# A minibinder against a Bacillales CDI immunity protein domain

The most distinctive residue of this site has no side chain: it is a glycine in a target strand, whose backbone hydrogen-bonds directly to the backbone of a binder loop. The target is a CDI immunity protein domain-containing protein from Bacillales, possibly a single domain of it, and the binder has 63 residues. Every structure and effect described here is a prediction, with no binding measurement behind it.

Target sequence: MKKLLDSSDLISLEHLPVQDLINFCYTYGVFKRAVECLSTGIGFGTDFGGFTFWSDIDEYDKTFYEEEFIGTEIEYGDNSVIIYYDILFHYLKLAANRYIEQNPHDEQEVEKYLEDMKRNLNIEEEI

Starting binder: MLDLESMSKAELMRVRRRVIWRYGPWVEGPRQPFIGPGLDEREAGLTEEDVKEILAEIFRRMN

Predicted complex (target, then binder):
Amino acid sequence: MKKLLDSSDLISLEHLPVQDLINFCYTYGVFKRAVECLSTGIGFGTDFGGFTFWSDIDEYDKTFYEEEFIGTEIEYGDNSVIIYYDILFHYLKLAANRYIEQNPHDEQEVEKYLEDMKRNLNIEEEI
Amino acid sequence: MLDLESMSKAELMRVRRRVIWRYGPWVEGPRQPFIGPGLDEREAGLTEEDVKEILAEIFRRMN
Repeated sequence: MKKLLDSSDLISLEHLPVQDLINFCYTYGVFKRAVECLSTGIGFGTDFGGFTFWSDIDEYDKTFYEEEFIGTEIEYGDNSVIIYYDILFHYLKLAANRYIEQNPHDEQEVEKYLEDMKRNLNIEEEI
Repeated sequence: MLDLESMSKAELMRVRRRVIWRYGPWVEGPRQPFIGPGLDEREAGLTEEDVKEILAEIFRRMN
């Protein structure tokens, strides 16, 4: 199975759904598309999970959260985690660098999406 | 088809999100994009009416 992240990359074991969903996206040939979507602050779904920003959540679903979260909710299978934007960016940048090693023709486009993400989500690279 | 009766509200919310992701063109309101291998919306074996019935039942149980 192709993968961009492994367990040694995790800051915390609770972030496993992030690893799994990113690796799923790579395996299915949609990693670049995923980076594009996330760069605009818009989450997306797949057959096995997805990324959800607070602004993606409809009014009914918001009633099941005790309070608005800052960051992104990542689901994979029956598991989920909510992480801050800078943590999401950290994992995404690490995965993107490895993606570019395997797909060097995509370097400019992927780097642009990462820069857009930093700007759109007000992320500082200090992790 | 789904065993909605046994689900907590959190589980119902996740099922609802997954259904809306997968069957987005048949669902009213704003929705997230769905990214996956090029499946027709109808290849999952449900009709549009089935999807609407499932979402209505989830809504009733969540409320």

That glycine is target Gly45, and its partners are binder Pro33 and Ile35. Nearby, the binder's first helix presents arginines to an acidic surface, while its second helix reaches target Tyr60 and Phe64. Each mutant is made from, and compared with, the parent sequence, meaning the best design up to that point.

## The first helix and the acidic surface

With alanine in place of Arg14 and valine in place of Arg18, the binder underperforms in silico. Arg14 only grazes target Glu75, whereas Arg18 forms a salt bridge to it and hydrogen-bonds to the backbone of target Gly77. The mutant cannot be placed reliably on the target. Losing Arg18 looks the likelier cause, though the two mutations are not separated here.

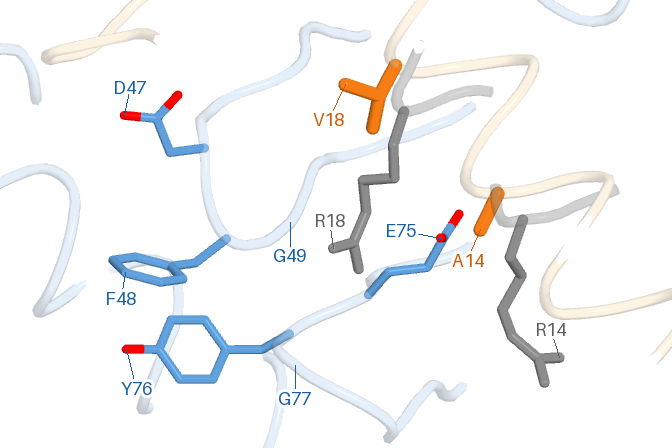
Alanine in place of Arg14 and valine in place of Arg18, with old side chains gray, new ones orange and target residues, including Glu75 and Gly77, blue. These views use one predicted model apiece and draw its polar contacts as dashes; the description keeps to bonds found in a majority of the models.

Arginine in place of Met13 performs on a par with the parent sequence in silico. Like methionine, it lies against target Phe64 and Tyr65, and it adds a hydrogen bond to that tyrosine and a salt bridge to target Asp61. Binder Arg17 also gains Asp61, but Arg16 gives it up and Lys9 leaves Phe64. Gains and losses may cancel, and the parent sequence stands.

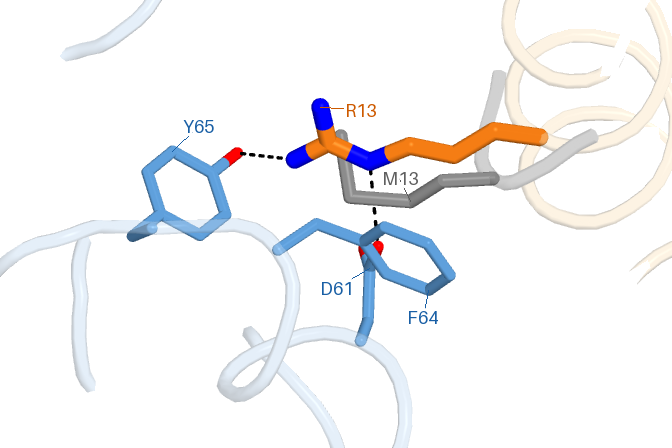
Arginine in place of Met13, beside target Asp61, Phe64 and Tyr65.

Pairing arginine in place of Met13 with proline in place of Gly38 gives a mutant that outperforms the parent sequence in silico. Arg13 makes the same contacts as it does alone, and loop position 38 has no lasting contact with the target as either residue. Since only the proline distinguishes this mutant from the previous one, it presumably helps indirectly, perhaps by stiffening the loop. Both mutations are carried forward.

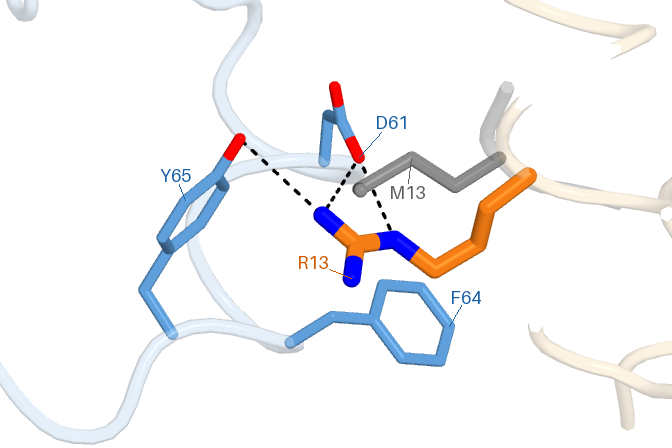
Arginine in place of Met13 in the double mutant, with target Asp61, Phe64 and Tyr65.

A mutant with tryptophan in place of Arg14 and proline in place of Arg17 underperforms badly in silico. In the parent sequence, Arg14 pairs with target Asp78, while Arg17 bridges target Asp61, Glu73 and Glu75 and hydrogen-bonds to target Tyr65. No dependable complex emerges for the mutant. Both charges are gone, and proline probably distorts the helix as well.

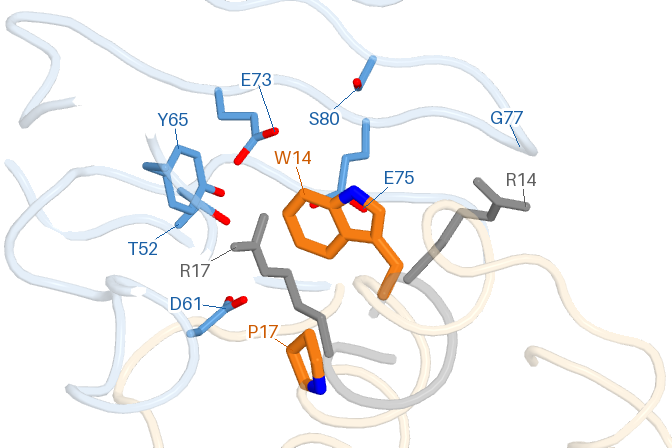
Tryptophan in place of Arg14 and proline in place of Arg17, overlaid on the parent pose near target Asp61, Glu73 and Glu75.

## The loop and the two helices

Tyrosine in place of Gln32, together with methionine in place of Phe59, underperforms in silico. Gln32 fits against target Gly43, Phe44 and Asp56, hydrogen-bonding to target Thr52 and the Phe51 backbone. Phe59, in the second helix, rests on target Tyr60. The mutant's binding mode is uncertain, but a bulky ring would plausibly struggle to reproduce the glutamine's polar fit.

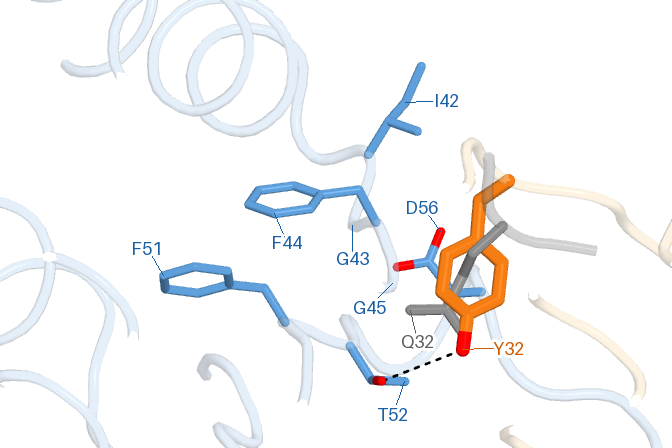
Tyrosine in place of Gln32, among target Gly43, Phe51, Thr52 and Asp56.

When tyrosine in place of Gln32 comes instead with tyrosine in place of Asn63, the mutant again underperforms in silico. The terminal Asn63 touches and hydrogen-bonds to target Tyr60; where either new ring would sit is unresolved. The shared mutation makes position 32 the natural suspect, although neither mutant isolates it.

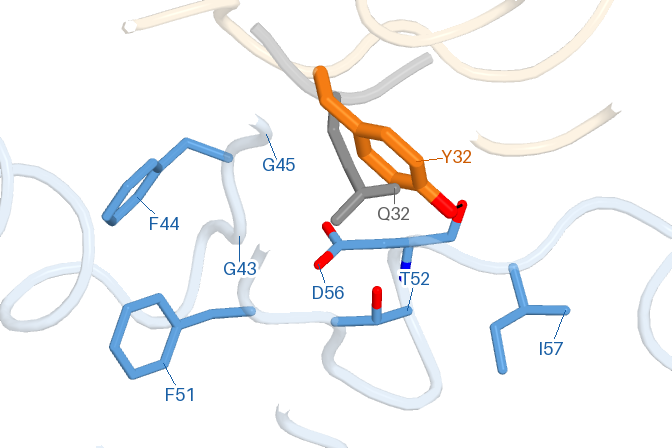
Tyrosine in place of Gln32, with target Phe44, Phe51, Thr52 and Ile57.

Leucine in place of Arg18, on its own, underperforms in silico. The salt bridge to target Glu75 and the hydrogen bond to the target Gly77 backbone give way to glancing contact with target Thr46 and Asp47. Binder Arg14 and Pro30 also lose some packing. This part of the first helix seems to need a long, charged hydrogen-bond donor.

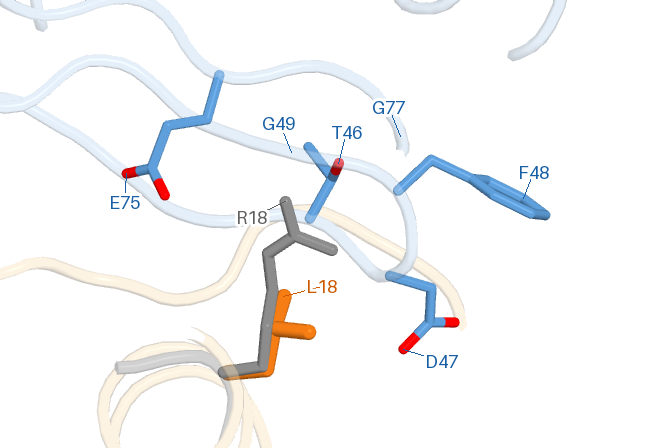
Leucine in place of Arg18, near target Thr46, Asp47, Glu75 and Gly77.

With asparagine in place of Arg17 and valine in place of Ile35, the binder underperforms by a wide margin in silico. Besides its backbone bond to target Gly45, Ile35 nestles against target Val30, Arg33 and Phe44. The model offers no trustworthy arrangement for the mutant. Valine would fill less of that patch, and asparagine lacks the reach and charge of Arg17, so either could contribute.

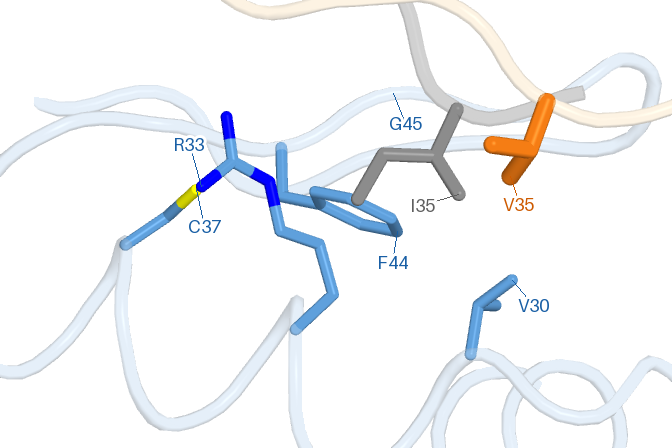
Valine in place of Ile35, facing target Val30, Arg33, Phe44 and Gly45.

Leucine in place of Phe34 underperforms severely in silico. The phenylalanine lies along target Gly45, Thr46 and Asp47, between the two binder residues that bond to the strand's backbone. With leucine, the binder has no well-defined position. Hydrophobicity alone is apparently insufficient, and the broad, flat ring may be what seats this stretch of loop.

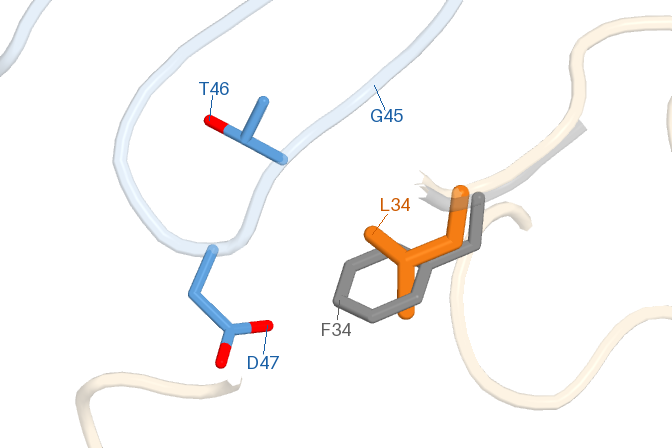
Leucine in place of Phe34, over target Gly45, Thr46 and Asp47.

The mutant carrying leucine in place of Trp21 and isoleucine in place of Pro37 also underperforms heavily in silico. Trp21 covers target Gly45, Gly49 and Gly50, and Pro37 meets target Tyr28. The new contacts cannot be assigned with confidence. Glycines leave backbone exposed, which should suit a flat indole better than a branched side chain, but losing the proline could also reshape the loop.

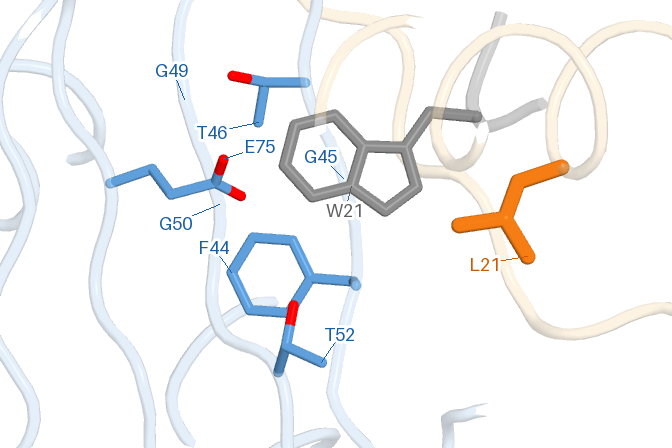
Leucine in place of Trp21, beside target Gly45, Gly49 and Gly50.

Asparagine in place of Arg18, combined with tyrosine in place of Phe34, underperforms in silico. No reliable geometry is available for this mutant. Asparagine cannot keep the salt bridge to target Glu75, while tyrosine retains the ring but adds a hydroxyl where phenylalanine meets target Thr46 and Asp47. Since replacing Arg18 alone already carries a cost, the tyrosine's own effect remains open.

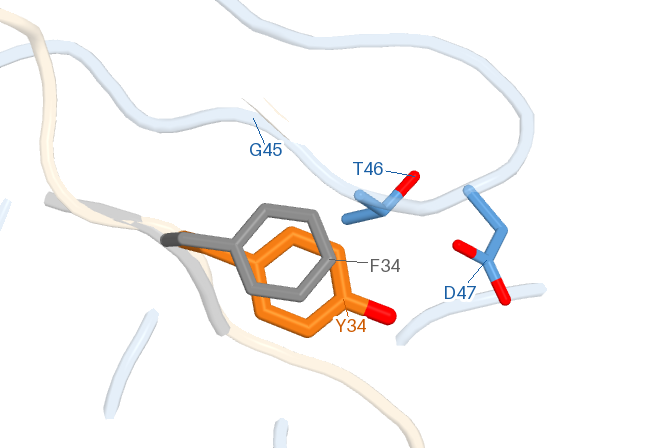
Tyrosine in place of Phe34, alongside target Gly45, Thr46 and Asp47.

With arginine in place of Pro33 and histidine in place of Asn63, the design underperforms in silico. Binder Arg33 keeps the backbone bond to target Gly45 but loses the proline's contact with target Ile42 and Phe44. His63 merely brushes target Tyr60, without the former hydrogen bond. The first helix's salt bridges also rearrange, with Arg18 releasing target Glu75, so the cost may be spread over several places.

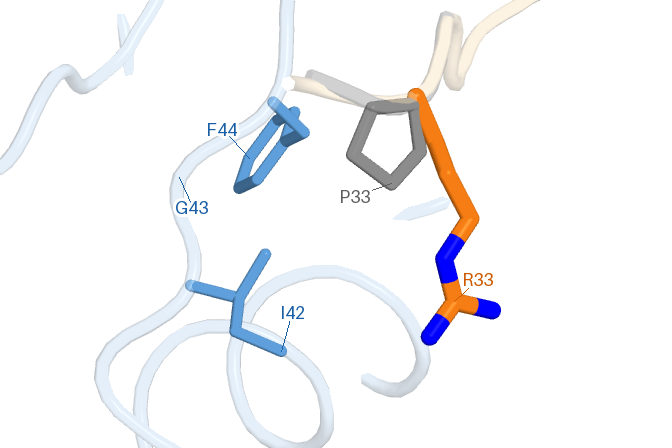
Arginine in place of Pro33, next to target Ile42, Gly43 and Phe44.

Arginine in place of Gln32 and leucine in place of Phe59 together underperform in silico. At stake are the glutamine's hydrogen bonds to target Phe51 and Thr52 and the phenylalanine's contact with target Tyr60, and the prediction is too uncertain to show what replaces them. Arginine, like tyrosine, may be too large for position 32, though again it is not the only change.

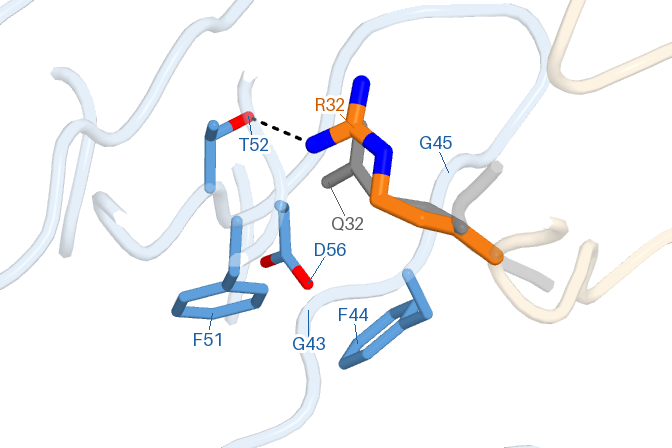
Arginine in place of Gln32, among target Phe44, Phe51, Thr52 and Asp56.

The single mutant with histidine in place of Arg17 underperforms sharply in silico. It finds no settled position on the target. Histidine is shorter and mostly neutral, so it probably cannot span target Asp61, Glu73 and Glu75 as arginine does. Here the effect belongs to position 17 alone, which fits the large setbacks in both double mutants that alter it.

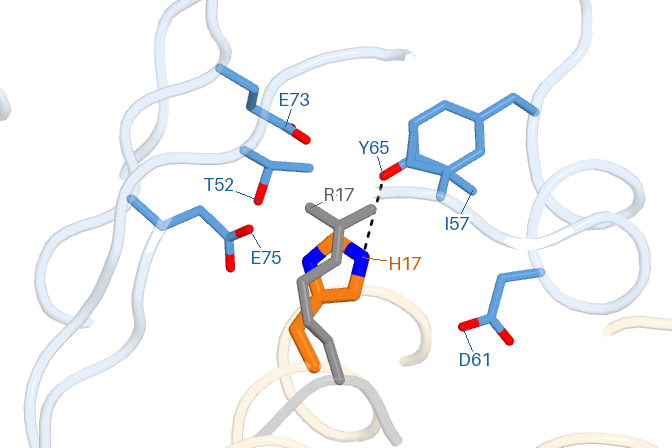
Histidine in place of Arg17, facing target Asp61, Tyr65, Glu73 and Glu75.

Threonine in place of Pro33 likewise underperforms in silico, though less steeply. Proline sits against target Ile42 and Phe44 while bonding through its backbone to target Gly45; the threonine's contacts are undetermined. Together with the arginine mutant, this suggests that the proline ring supplies both a nonpolar contact and a useful backbone shape.

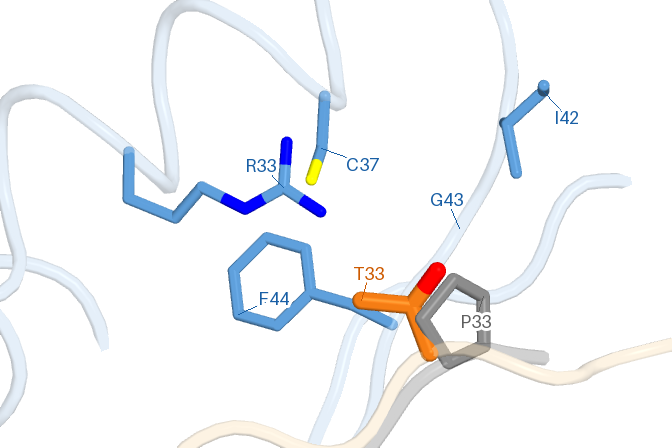
Threonine in place of Pro33, near target Ile42, Gly43 and Phe44.

## The second helix and the aromatic patch

With lysine in place of Phe59 and leucine in place of Met62, the binder outperforms the parent sequence in silico. Lys59 still rests on target Tyr60, and Leu62 still contacts target Tyr60 and Phe64. Elsewhere, Arg13 loses its hydrogen bond to target Tyr65, so the contacts do not explain the gain. Extra positive charge may suit this acidic target, but neither mutation can be credited alone. Both are kept.

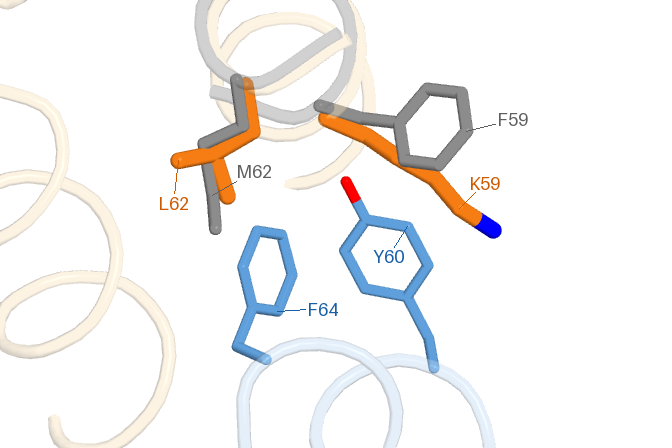
Lysine in place of Phe59 and leucine in place of Met62, against target Tyr60 and Phe64.

## Around target Asp47 and Asp56

Phenylalanine in place of Glu43 outperforms the parent sequence by a wide margin in silico. The glutamate has no persistent target contact, and the new ring only skims target Asp47. Elsewhere, binder Arg18, Ile35 and Leu39 gain contact with target Phe48, Ala34 and Phe24, respectively, while Pro33 leaves target Ile42. Removing a negative charge near Asp47 may let the loop settle closer. The mutation joins the parent sequence.

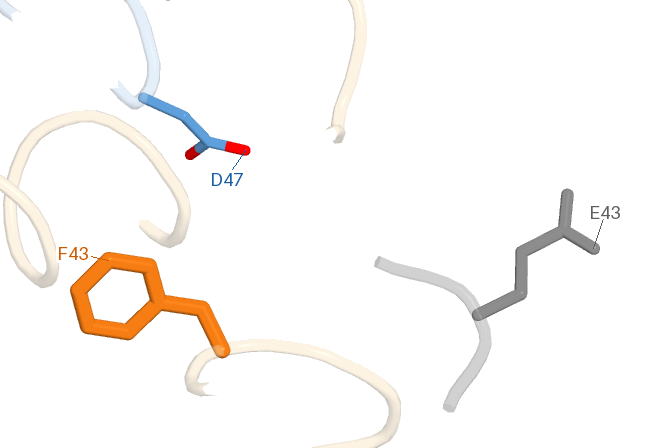
Phenylalanine in place of Glu43 near target Asp47, with the earlier binder overlaid on the new pose.

A mutant with phenylalanine in place of Arg18 and glutamate in place of Trp21 underperforms drastically in silico. In the parent sequence, Arg18 touches target Phe48 and bonds to the target Gly77 backbone, while Trp21 covers the target's glycine patch. No credible complex is predicted for the mutant. It gives up a hydrogen-bond donor and the indole, and its new carboxylate is probably unwelcome on so acidic a surface.

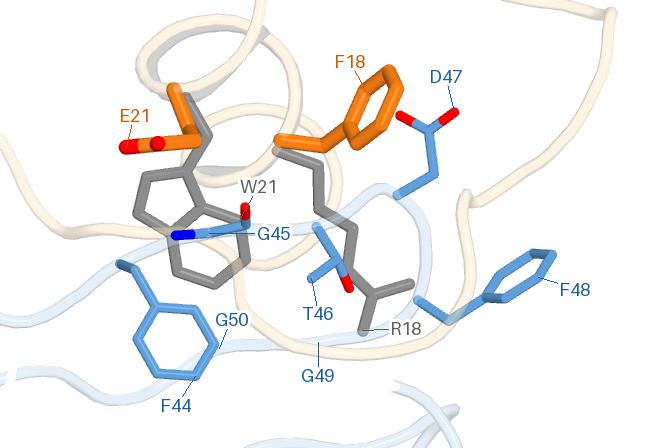
Phenylalanine in place of Arg18 and glutamate in place of Trp21, overlaid on the parent pose near target Gly45, Asp47, Phe48 and Gly49.

Alanine in place of Pro30, with leucine in place of Phe43, outperforms the parent sequence in silico. Ala30 relinquishes the proline's contacts with target Asp56 and Asp58, but neighbouring binder Arg31 now lies against Asp56. Leu43 makes the same faint contact with target Asp47 as phenylalanine, so a ring seems unnecessary there. A freer backbone may help Arg31 engage, although the mutations are not tested apart. Both are carried forward.

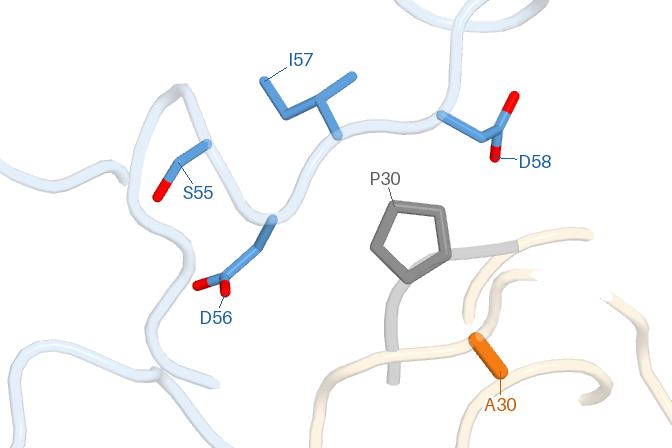
Alanine in place of Pro30, beside target Ser55, Asp56 and Asp58.

## The whole interface

This last mutant is the best design of the series and far outperforms the starting binder in silico. It differs from the start by carrying Arg13, Ala30, Pro38, Leu43, Lys59 and Leu62.

Final binder: MLDLESMSKAELRRVRRRVIWRYGPWVEGARQPFIGPPLDERLAGLTEEDVKEILAEIKRRLN

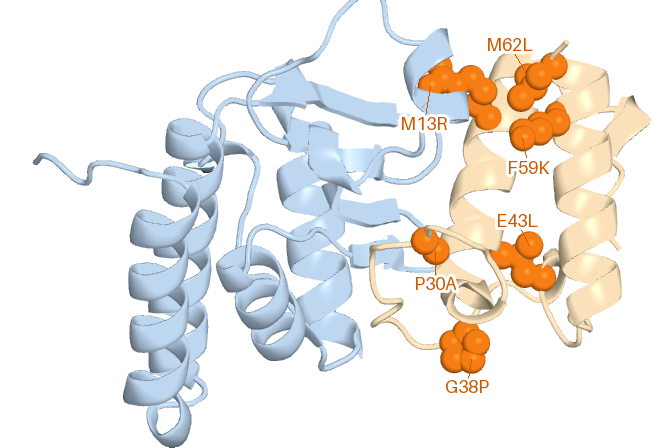
The final complex, with the target pale blue, the binder pale orange and side chains that differ from the start as orange spheres.

The predictions favor a binder that meets the target's acids with arginines and covers its exposed backbone with flat rings. In the first helix, that means Arg17 among target Asp61, Glu73 and Glu75, and Arg18 reaching target Glu75 and Gly77. Trp21 over the glycine patch probably belongs with them, though it is only ever changed alongside another residue.

In the binder's loop, they favor keeping the backbone bonds to target Gly45, with proline at 33 and phenylalanine at 34. Glutamine at 32 and isoleucine at 35 are supported less directly, by double mutants. Positions with little or no target contact matter too: proline is preferred at 38, and a hydrophobic residue over glutamate at 43. The second helix appears more accommodating, with lysine at 59 and leucine at 62 favored as a pair against the target's aromatic patch.

The same predictions argue against shortening or neutralizing Arg17 and Arg18, trading the central aromatic rings for leucine, enlarging position 32, or placing negative charge beside this already acidic surface.